How a nanobody came to grip an acid-rich patch on a bacterial enzyme

A tryptophan stands out on this target: it is the only one in the patch the binder covers, a broad aromatic surface on a helix whose other exposed side chains include two neighboring glutamates. Close by, strands and loops add small hydrophobic residues and more acids. A binder here has to satisfy greasy and negatively charged surfaces at once. The target is gamma-glutamylcyclotransferase from Persicimonas caeni, and the binder is a nanobody, a single antibody domain that makes contact through three loops, CDR1 to CDR3. Everything below was computed, not measured: a model predicted the structures, and its scoring of the interface supplied the outcomes.

Target sequence: MTVRTEQMTRLFVYGTLRPSESRWPAIEEFVARAEPAKLEGFRMHALPEGYPAIEPGQGEVIGTLLHLEPALVVAALAKADQIEGYIEGSPDSLYERVVVDVGGADAYTYVYHPNRRDHLHTRGRLIESGDWLNRG
Starting nanobody: EVQLVESGGGVVQPGGSLRLSCAASGSLFRFTLMAWYRQAPGKQRELVALITKSGIEGSADSVKGRFTISRVNAKDTVYLQMNSLRPEDTALYYCYMRRFDDLTVFEYWGQGTLVTVSS

Backbone model:
């Protein structure tokens, strides 16, 4: 049996990395195309620090599915990890990069690190729309 | 209007070198991804190499170590240095430019420059 190894090239973004948001310029150069998308089974809070965070829960999250240039994926993820404060294996990460299902396709996304759940629940404000761009 | 003009193609022996150039017109070059694609007879167009607006490079495995992409923003020009050329590198080489405006992708293609590698 021949197993084809494929690099994951999809990244679901829902906050400051969305097109036209504050961090988009840092990752735009790695993106081949982008499309509106939704992530089900997650809920979103606005944090007092000025950015959103998601965690598993009842709801849906509105965002953008980014299709990264395959030739640039390693550099793209390194940049996104830096922006999101993800360090593999670190309990001090701000966000954790995980694989989720977006409309039947696997994609990376950044969920708030589980060690920060108390901060999310005590200082965060639930965004009922699930959409950072419609956060009231 | 954006125009891309390739030059530098030609006939070369195996093991030889060529340098392709692509001059872009318009004010947007500094804000774009630039790339070279190629298409051999009977094959689909394929990426050869790309370079982002900040200078991050990527390339196809088939050309790694042999081809180098570079850009000079002051000249609105992207280059492809092609070394250790092989007969399978024979193709029409296209300059390519891409940018985003919100969710809209703007793509621009040159007419192509022919590279023939023959013994």
């Amino acid at each position: 049996m021949t197993v084809r190894t494929e690099q994951m090239t999809r990244l679901f973004v829902y906050g400051t990395l969305r097109p036209s948001e504050s961090r988009w310029p840092a990752i735009e150069e790695f993106v081949a195309r982008a499309e509106p998308a939704k992530l089900e089974g997650f809920r979103m809070h606005a944090l007092p620090e000025g950015y959103p965070a998601i965690e598993p829960g009842q709801g849906e999250v509105i965002g953008t599915l980014l299709h990264l240039e395959p030739a640039l994926v390693v550099a793209a993820l390194a940049k996104a990890d830096q922006i999101e404060g993800y360090i593999e294996g670190s309990p001090d990460s701000l966000y954790e990069r995980v694989v989720v299902d977006v409309g039947g396709a696997d994609a990376y996304t950044y969920v708030y690190h589980p060690n920060r759940r108390d901060h999310l629940h005590t200082r965060g404000r639930l965004i009922e729309s699930g959409d950072w761009l419609n956060r009231g | 209007e954006v125009q891309l003009v390739e030059s530098g193609g030609g006939v070369v022996q195996p093991g030889g070198s060529l340098r392709l150039s692509c001059a872009a017109s318009g004010s947007l070059f500094r804000f774009t991804l630039m790339a070279w694609y190629r298409q051999a007879p009977g094959k689909q167009r394929e990426l050869v190499a790309l370079i982002t607006k900040s200078g991050i490079e990527g390339s196809a495995d088939s050309v790694k170590g042999r081809f180098t992409i570079s850009r000079v923003n002051a000249k609105d020009t992207v280059y492809l240095q092609m070394n250790s050329l092989r007969p399978e590198d024979t193709a029409l080489y296209y300059c390519y430019m891409r940018r985003f405006d919100d969710l809209t992708v703007f793509e621009y293609w040159g007419q192509g420059t022919l590279v023939t590698v023959s013994s």

Residues are numbered straight along each chain. The tryptophan is target Trp24, and the helical acids are Glu28 and Glu29. In the starting design, binder Phe100 (CDR3) lay against Trp24, Glu28, Val31 and Arg33. Binder Arg98 (CDR3) formed a salt bridge with target Glu69, while Thr52, Lys53 and Ser54 (CDR2) engaged the helical acids. Each mutant below was compared with the incumbent, the best design up to that point.

The first mutant was Leu50Asp/Phe100Ile. Leu50, in CDR2, rested on target Glu69 and Leu72; Phe100 covered Trp24 and its neighbors. In this variant, predicted recognition of the target was far poorer than in the incumbent, which stayed in place. The model could not settle on a binding arrangement, so there were no new contacts to read. Asp50 probably put a negative charge near Glu69, although the swap at Phe100 could equally have been to blame.

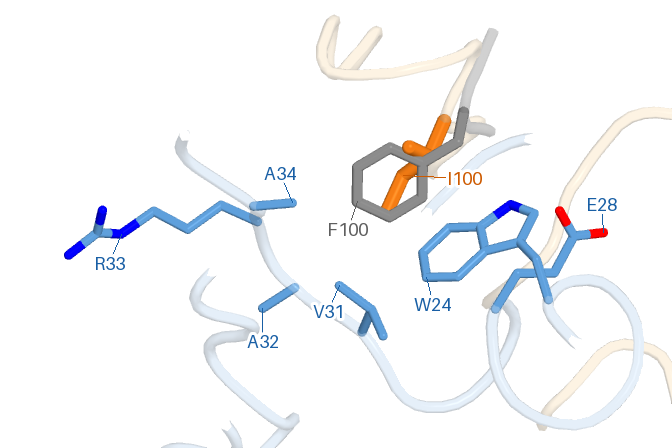
Close-up of Phe100Ile near target Trp24, Glu28, Val31 and Arg33, with the old side chain gray, the new one orange and the target's residues blue. Each close-up shows one of several predicted models, with close polar atoms joined by dashes; the text follows the consensus of the predictions, so the two can differ.

Next came Leu33Gly/Ser54Gly. Leu33 (CDR1) made only slight contact with target Glu29 and Leu72, whereas Ser54 hydrogen-bonded to Glu29 through both its backbone and its side chain. Here's the takeaway: predicted binding held roughly steady, and the incumbent was kept. Gly33 still grazed Glu29, but Gly54 had no lasting contact, and the bonds from Thr52 to Glu29 and from Lys53 to Glu28 vanished too. The contacts do not explain why so many losses cost so little.

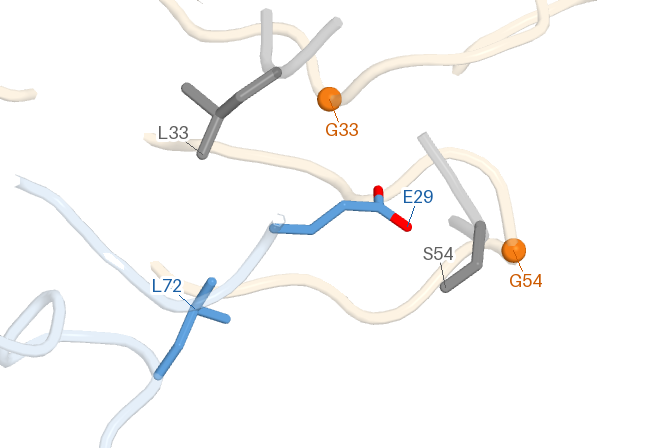
Close-up of Leu33Gly and Ser54Gly beside target Glu29 and Leu72.

The following mutant, Leu103Ile/Phe106Leu, altered CDR3. Leu103 sat against target Pro19, Ala34 and Pro36; Phe106 had no lasting contact with the target. For this variant, the model predicted a gain in affinity, and it became the new incumbent. Ile103 covered Ala34, Glu35 and Pro36, and Thr32 (CDR1) now lay against Glu28 and Glu29, though Arg98 lost its hydrogen bond to the backbone of Val31. Isoleucine's branched, greasy side chain may have suited this shallow surface, but the pair was never separated.

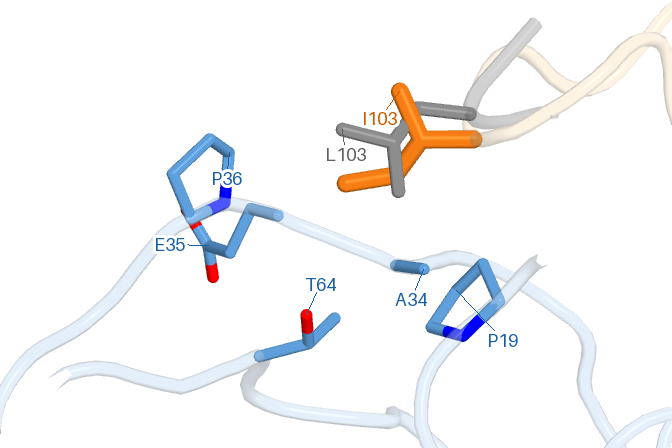
Close-up of Leu103Ile near target Pro19, Ala34, Glu35, Pro36 and Thr64.

On that background, Ile56Val/Arg98Tyr was tried. Ile56 (CDR2) sat against target Phe30, while Arg98 touched Ala32 and held its salt bridge with Glu69. Binding of this binder to the target, given the two swaps, was predicted to drop sharply, so the incumbent stood. No dependable arrangement emerged. Tyrosine carries no positive charge to pair with Glu69, which is a likely reason, though the change at Ile56 was not tested apart from it.

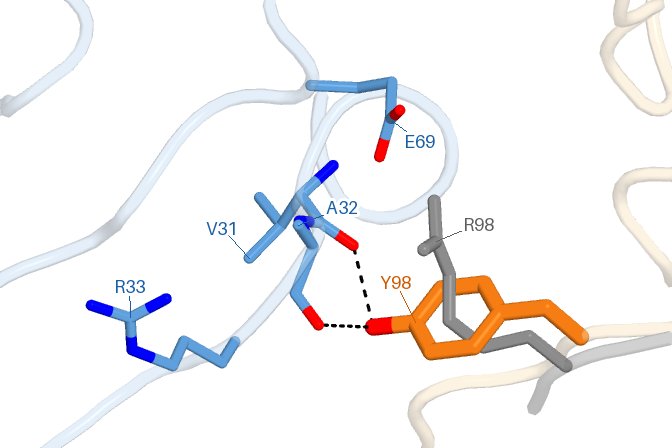
Close-up of Arg98Tyr with target Val31, Ala32, Arg33 and Glu69.

Phe31Met/Asp101Glu changed one residue in CDR1 and one in CDR3, neither with a lasting contact to the target. The change seemed to help, by the model's estimate, and this mutant became the incumbent. Met31 and Glu101 still did not touch the target, but Leu33 now rested on Glu69, and Arg98 regained its hydrogen bond to the backbone of Val31. Any benefit was therefore probably indirect, perhaps through small shifts in the loops, and cannot be assigned to either swap.

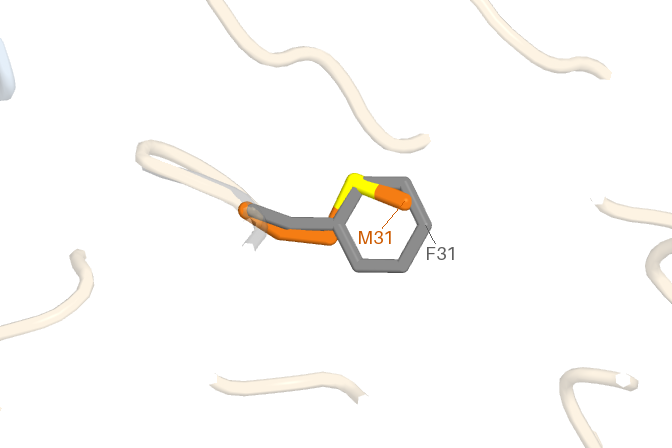
Close-up of Phe31Met, where no target residue is close enough to be drawn.

Phe100Tyr/Asp102Ile returned to CDR3. Phe100 covered target Trp24, Val31 and Arg33, and Asp102 hydrogen-bonded to Ser20. The mutant was classed, by prediction, as strongly affinity-reducing, and the incumbent was retained. Again the model found no arrangement it could trust. Tyrosine keeps the aromatic ring but adds a polar hydroxyl, which may have been unwelcome in a greasy contact; isoleucine, for its part, cannot replace aspartate's side-chain hydrogen bond. The two effects cannot be told apart.

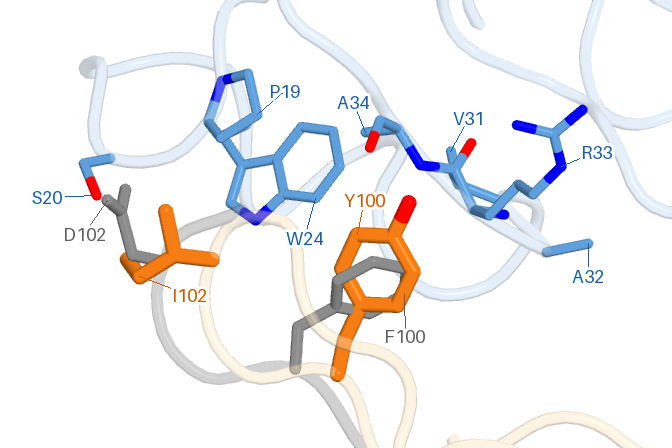
Close-up of Phe100Tyr and Asp102Ile among target residues including Ser20, Trp24, Val31 and Arg33.

The next mutant, Gly58Ser/Asp102Gly, revisited that aspartate. Gly58 (CDR2) had no lasting contact, and Asp102 still hydrogen-bonded to target Ser20. In this variant, predicted recognition of the target was improved over the incumbent, whose place it took. Ser58 just reached Ala71, while Gly102 only grazed Pro19 and Ser20. Thus a hydrogen bond was given up without a predicted penalty. Removing a negative charge near an acid-rich surface may have helped, but Ser58 could also have contributed.

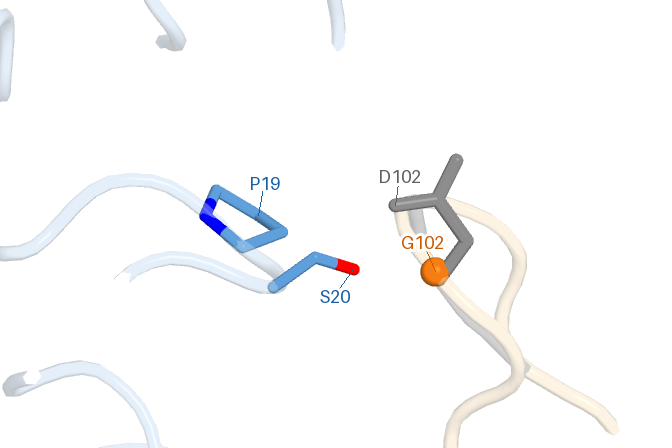
Close-up of Asp102Gly beside target Pro19 and Ser20.

Leu28Ile/Arg30Ser altered two CDR1 residues that did not touch the target. Here's the takeaway: predicted binding was about level with the incumbent, which was kept. Neither new side chain reached the target, and Leu33 lost its contact with Glu69. Having both swaps outside the interface fits the small effect, even though Arg30Ser removed a positive charge.

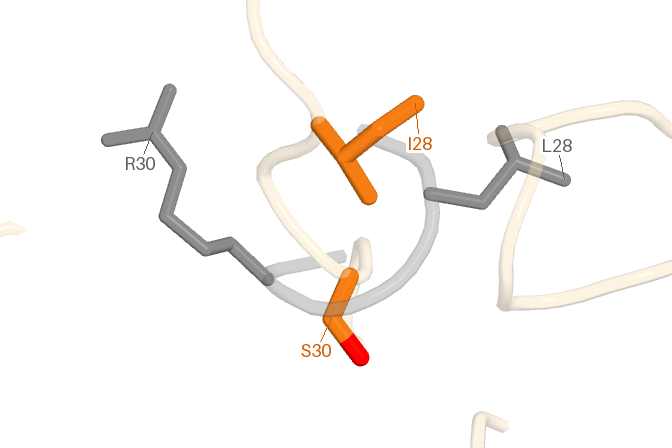
Close-up of Leu28Ile and Arg30Ser with the old binder laid onto the new pose, where no target residue is close enough to be drawn.

Leu50Tyr/Ser54Tyr put two aromatic residues into CDR2. Leu50 rested on target Glu69 and Leu72, and Ser54 made its two kinds of hydrogen bond to Glu29. For this variant, the model predicted a large loss of affinity, and the incumbent remained. Tyr50 kept Leu72 but not Glu69; Tyr54 lay against Glu29 without the hydrogen bonds. Phe100 gained contacts with Glu28, including a backbone hydrogen bond, while Thr32 and Leu33 lost theirs. Two bulky rings probably fitted poorly where smaller side chains had sat.

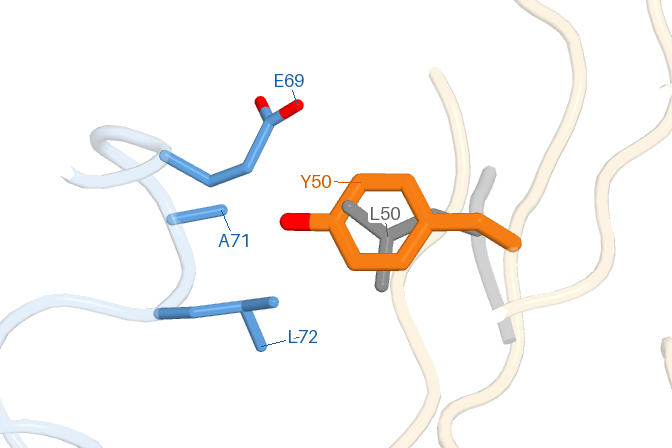
Close-up of Leu50Tyr near target Glu69, Ala71 and Leu72.

Leu50Tyr appeared again in the next mutant, Leu50Tyr/Arg98Leu. Leu50 still rested on Glu69 and Leu72, and Arg98 bridged to Glu69, lay against Ala32 and hydrogen-bonded to the backbone of Val31. Binding of this binder to the target, given both swaps, was predicted to fall steeply, leaving the incumbent unchanged. No reliable arrangement was found. Leucine can form neither a salt bridge nor a side-chain hydrogen bond, a plausible cause, but Tyr50 had also been present in the preceding poor result.

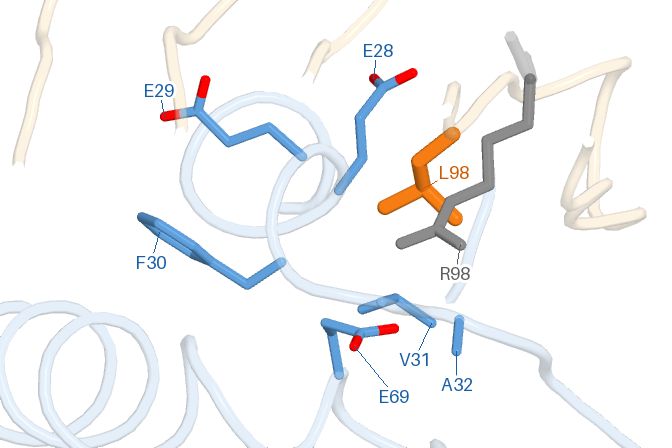
Close-up of Arg98Leu with target residues including Val31, Ala32 and Glu69.

Leu28Ile was then paired with a CDR2 swap in Leu28Ile/Glu57Ile. Neither Leu28 nor Glu57 had touched the target. The change seemed to do almost nothing to predicted binding, and the incumbent was kept. The new isoleucines made no lasting contacts either, and Leu33 once more lost its hold on Glu69. Positions this far from the target probably have little direct influence.

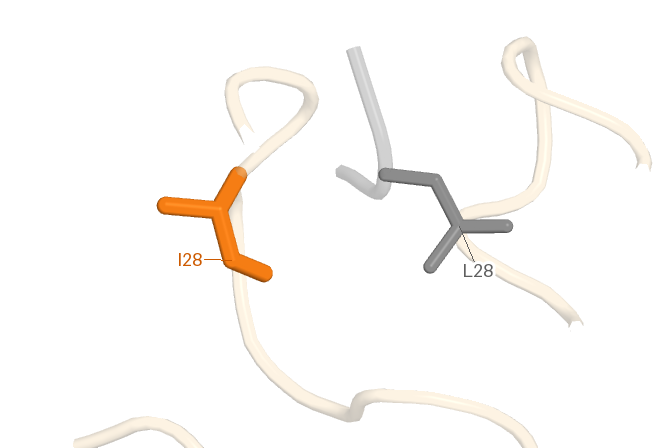
Close-up of Leu28Ile with the old binder laid onto the new pose, where no target residue is close enough to be drawn.

In Leu33His/Phe100Ser, Leu33 had rested on target Glu69, and Phe100 on Trp24, Val31 and Arg33. The mutant was classed, by prediction, as strongly affinity-reducing, so the incumbent held. His33 kept the contact with Glu69, but Ser100 only skimmed Glu28 and Val31, and Ile103 lost Thr64. Serine is too small and polar to replace phenylalanine's greasy surface. That points toward position 100, without proving that His33 was harmless.

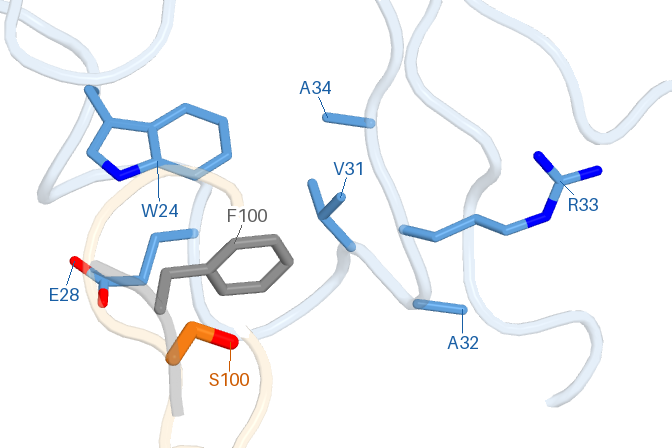
Close-up of Phe100Ser near target Trp24, Glu28, Val31 and Arg33.

Arg98Gly/Val105Asp changed two CDR3 residues. Arg98 held Glu69, Ala32 and the backbone of Val31, while Val105 lightly touched Ala32 and Arg33. In this variant, predicted recognition of the target was far poorer than in the incumbent, which stayed. The model offered no trustworthy arrangement. Glycine has no side chain with which to replace arginine's charge, a likely part of the loss; the share due to Asp105 is unknown.

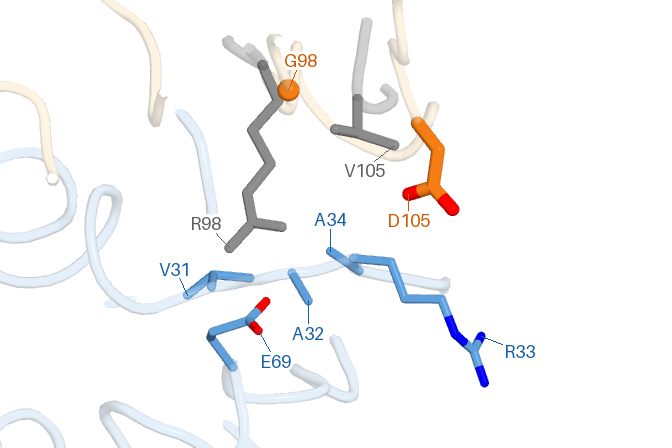
Close-up of Arg98Gly and Val105Asp near target Val31, Ala32, Arg33 and Glu69.

Leu33Asp/Thr52Val came next. Leu33 rested on target Glu69, and Thr52 both lay against Glu29 and Leu72 and hydrogen-bonded to Glu29. Here's the takeaway: predicted binding deteriorated badly, and the incumbent was retained. Asp33 made only faint contact with Glu29 and Val31; Val52 kept its packing but not the hydrogen bond, while Phe100 gained contact with Glu28. A new negative charge among glutamates was probably unfavorable, but the lost hydrogen bond may have mattered too.

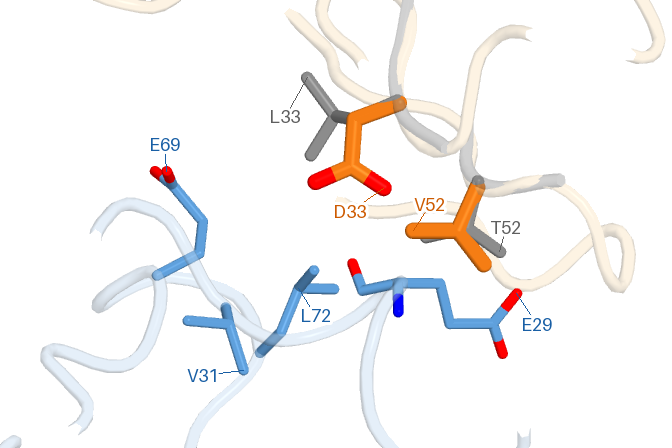
Close-up of Thr52Val and Leu33Asp near target Glu29, Val31, Glu69 and Leu72.

Lys53Arg/Gly102Asn followed. Lys53 gave a backbone hydrogen bond to target Glu29, and Gly102 grazed Pro19 and Ser20. For this variant, the model predicted approximate parity in affinity, and the incumbent was kept. Arg53 retained the backbone bond and added a salt bridge with Glu28, while Asn102 hydrogen-bonded to Ser20. These additions look favorable on paper, yet the contacts do not show why they brought no predicted gain.

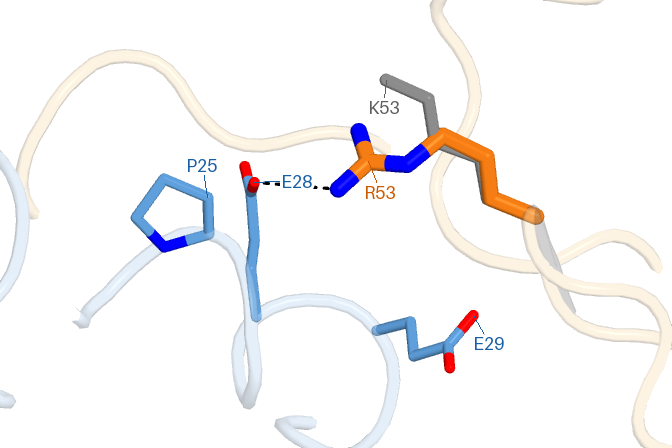
Close-up of Lys53Arg near target Pro25, Glu28 and Glu29.

Leu50Ser/Arg98Ser put small polar residues in both places. Leu50 had covered Glu69 and Leu72, and Arg98 had held Glu69, Ala32 and the backbone of Val31. Binding of this binder to the target, given these swaps, was predicted to drop sharply, and the incumbent stood. No dependable arrangement resulted. Serine offers little greasy surface and no positive charge, so either replacement could have contributed.

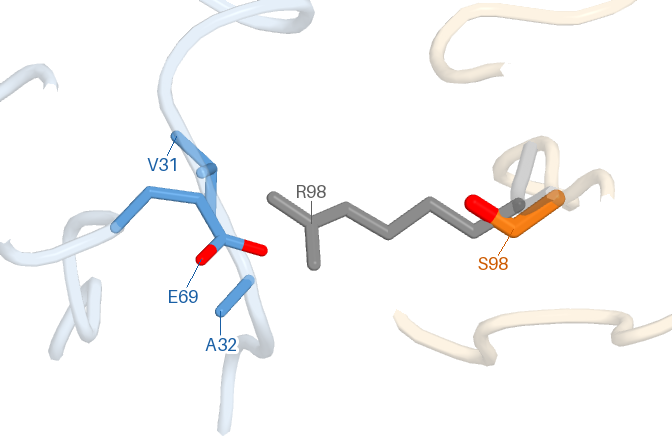
Close-up of Arg98Ser near target Val31, Ala32 and Glu69.

Thr32Tyr/Ser54Glu changed CDR1 and CDR2. Thr32 lay against target Glu28 and Glu29, and Ser54 hydrogen-bonded to Glu29 through backbone and side chain. The change seemed to hurt predicted binding plainly, and the incumbent was not replaced. Tyr32 kept only Glu28, Glu54 had no lasting contact, and Thr52 lost its bond to Glu29; Phe100 gained contacts with Glu28, but Leu33 let go of Glu69. Repulsion between Glu54 and the target's acids is a likely reason, though Tyr32 may have contributed.

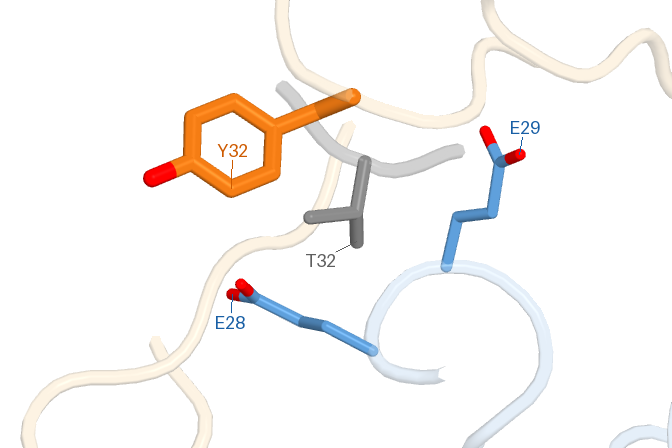
Close-up of Thr32Tyr near target Glu28 and Glu29.

The overall best was therefore the Gly58Ser/Asp102Gly mutant, which also carried Leu103Ile/Phe106Leu and Phe31Met/Asp101Glu. It was predicted to bind far better than the starting design, and the model was confident of its interface.

Final nanobody: EVQLVESGGGVVQPGGSLRLSCAASGSLFRMTLMAWYRQAPGKQRELVALITKSGIESSADSVKGRFTISRVNAKDTVYLQMNSLRPEDTALYYCYMRRFEGITVLEYWGQGTLVTVSS

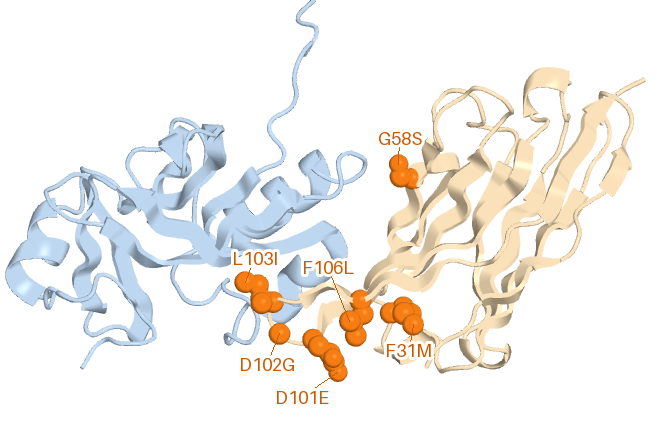
The whole final complex, with the target pale blue, the binder pale orange and the side chains that differ from the start shown as orange spheres.

What does this target want from a binder? The predictions favored phenylalanine at binder position 100, against Trp24, Val31 and Arg33, and arginine at 98, where it could reach Glu69 and the backbone of Val31. Every replacement tried at either position came with a large predicted loss, but always alongside another swap. Leucine at 50 followed the same pattern: aspartate, serine and tyrosine all appeared in poor mutants. Isoleucine at 103 suited the surface around Ala34 and Pro36, with the credit shared with Phe106Leu.

Around Glu29, the predictions favored small residues able to hydrogen-bond, threonine at 52 and serine at 54. Glycine at 54 was tolerated in an early mutant, so Ser54 looked helpful but not indispensable. Lysine or arginine served at 53, and glycine or asparagine at 102. Positions 28, 30 and 57, away from the target, tolerated the swaps tried.

The main thing to avoid was added negative charge facing the target's glutamates: acids at 33, 50 and 54 all appeared in mutants predicted to be worse. Bulky tyrosines in CDR2 also fared badly. Finally, extra polar contacts did not guarantee a gain, as Lys53Arg/Gly102Asn showed. The predictions favored keeping the greasy contacts and the Arg98 salt bridge before adding new bonds at the edge.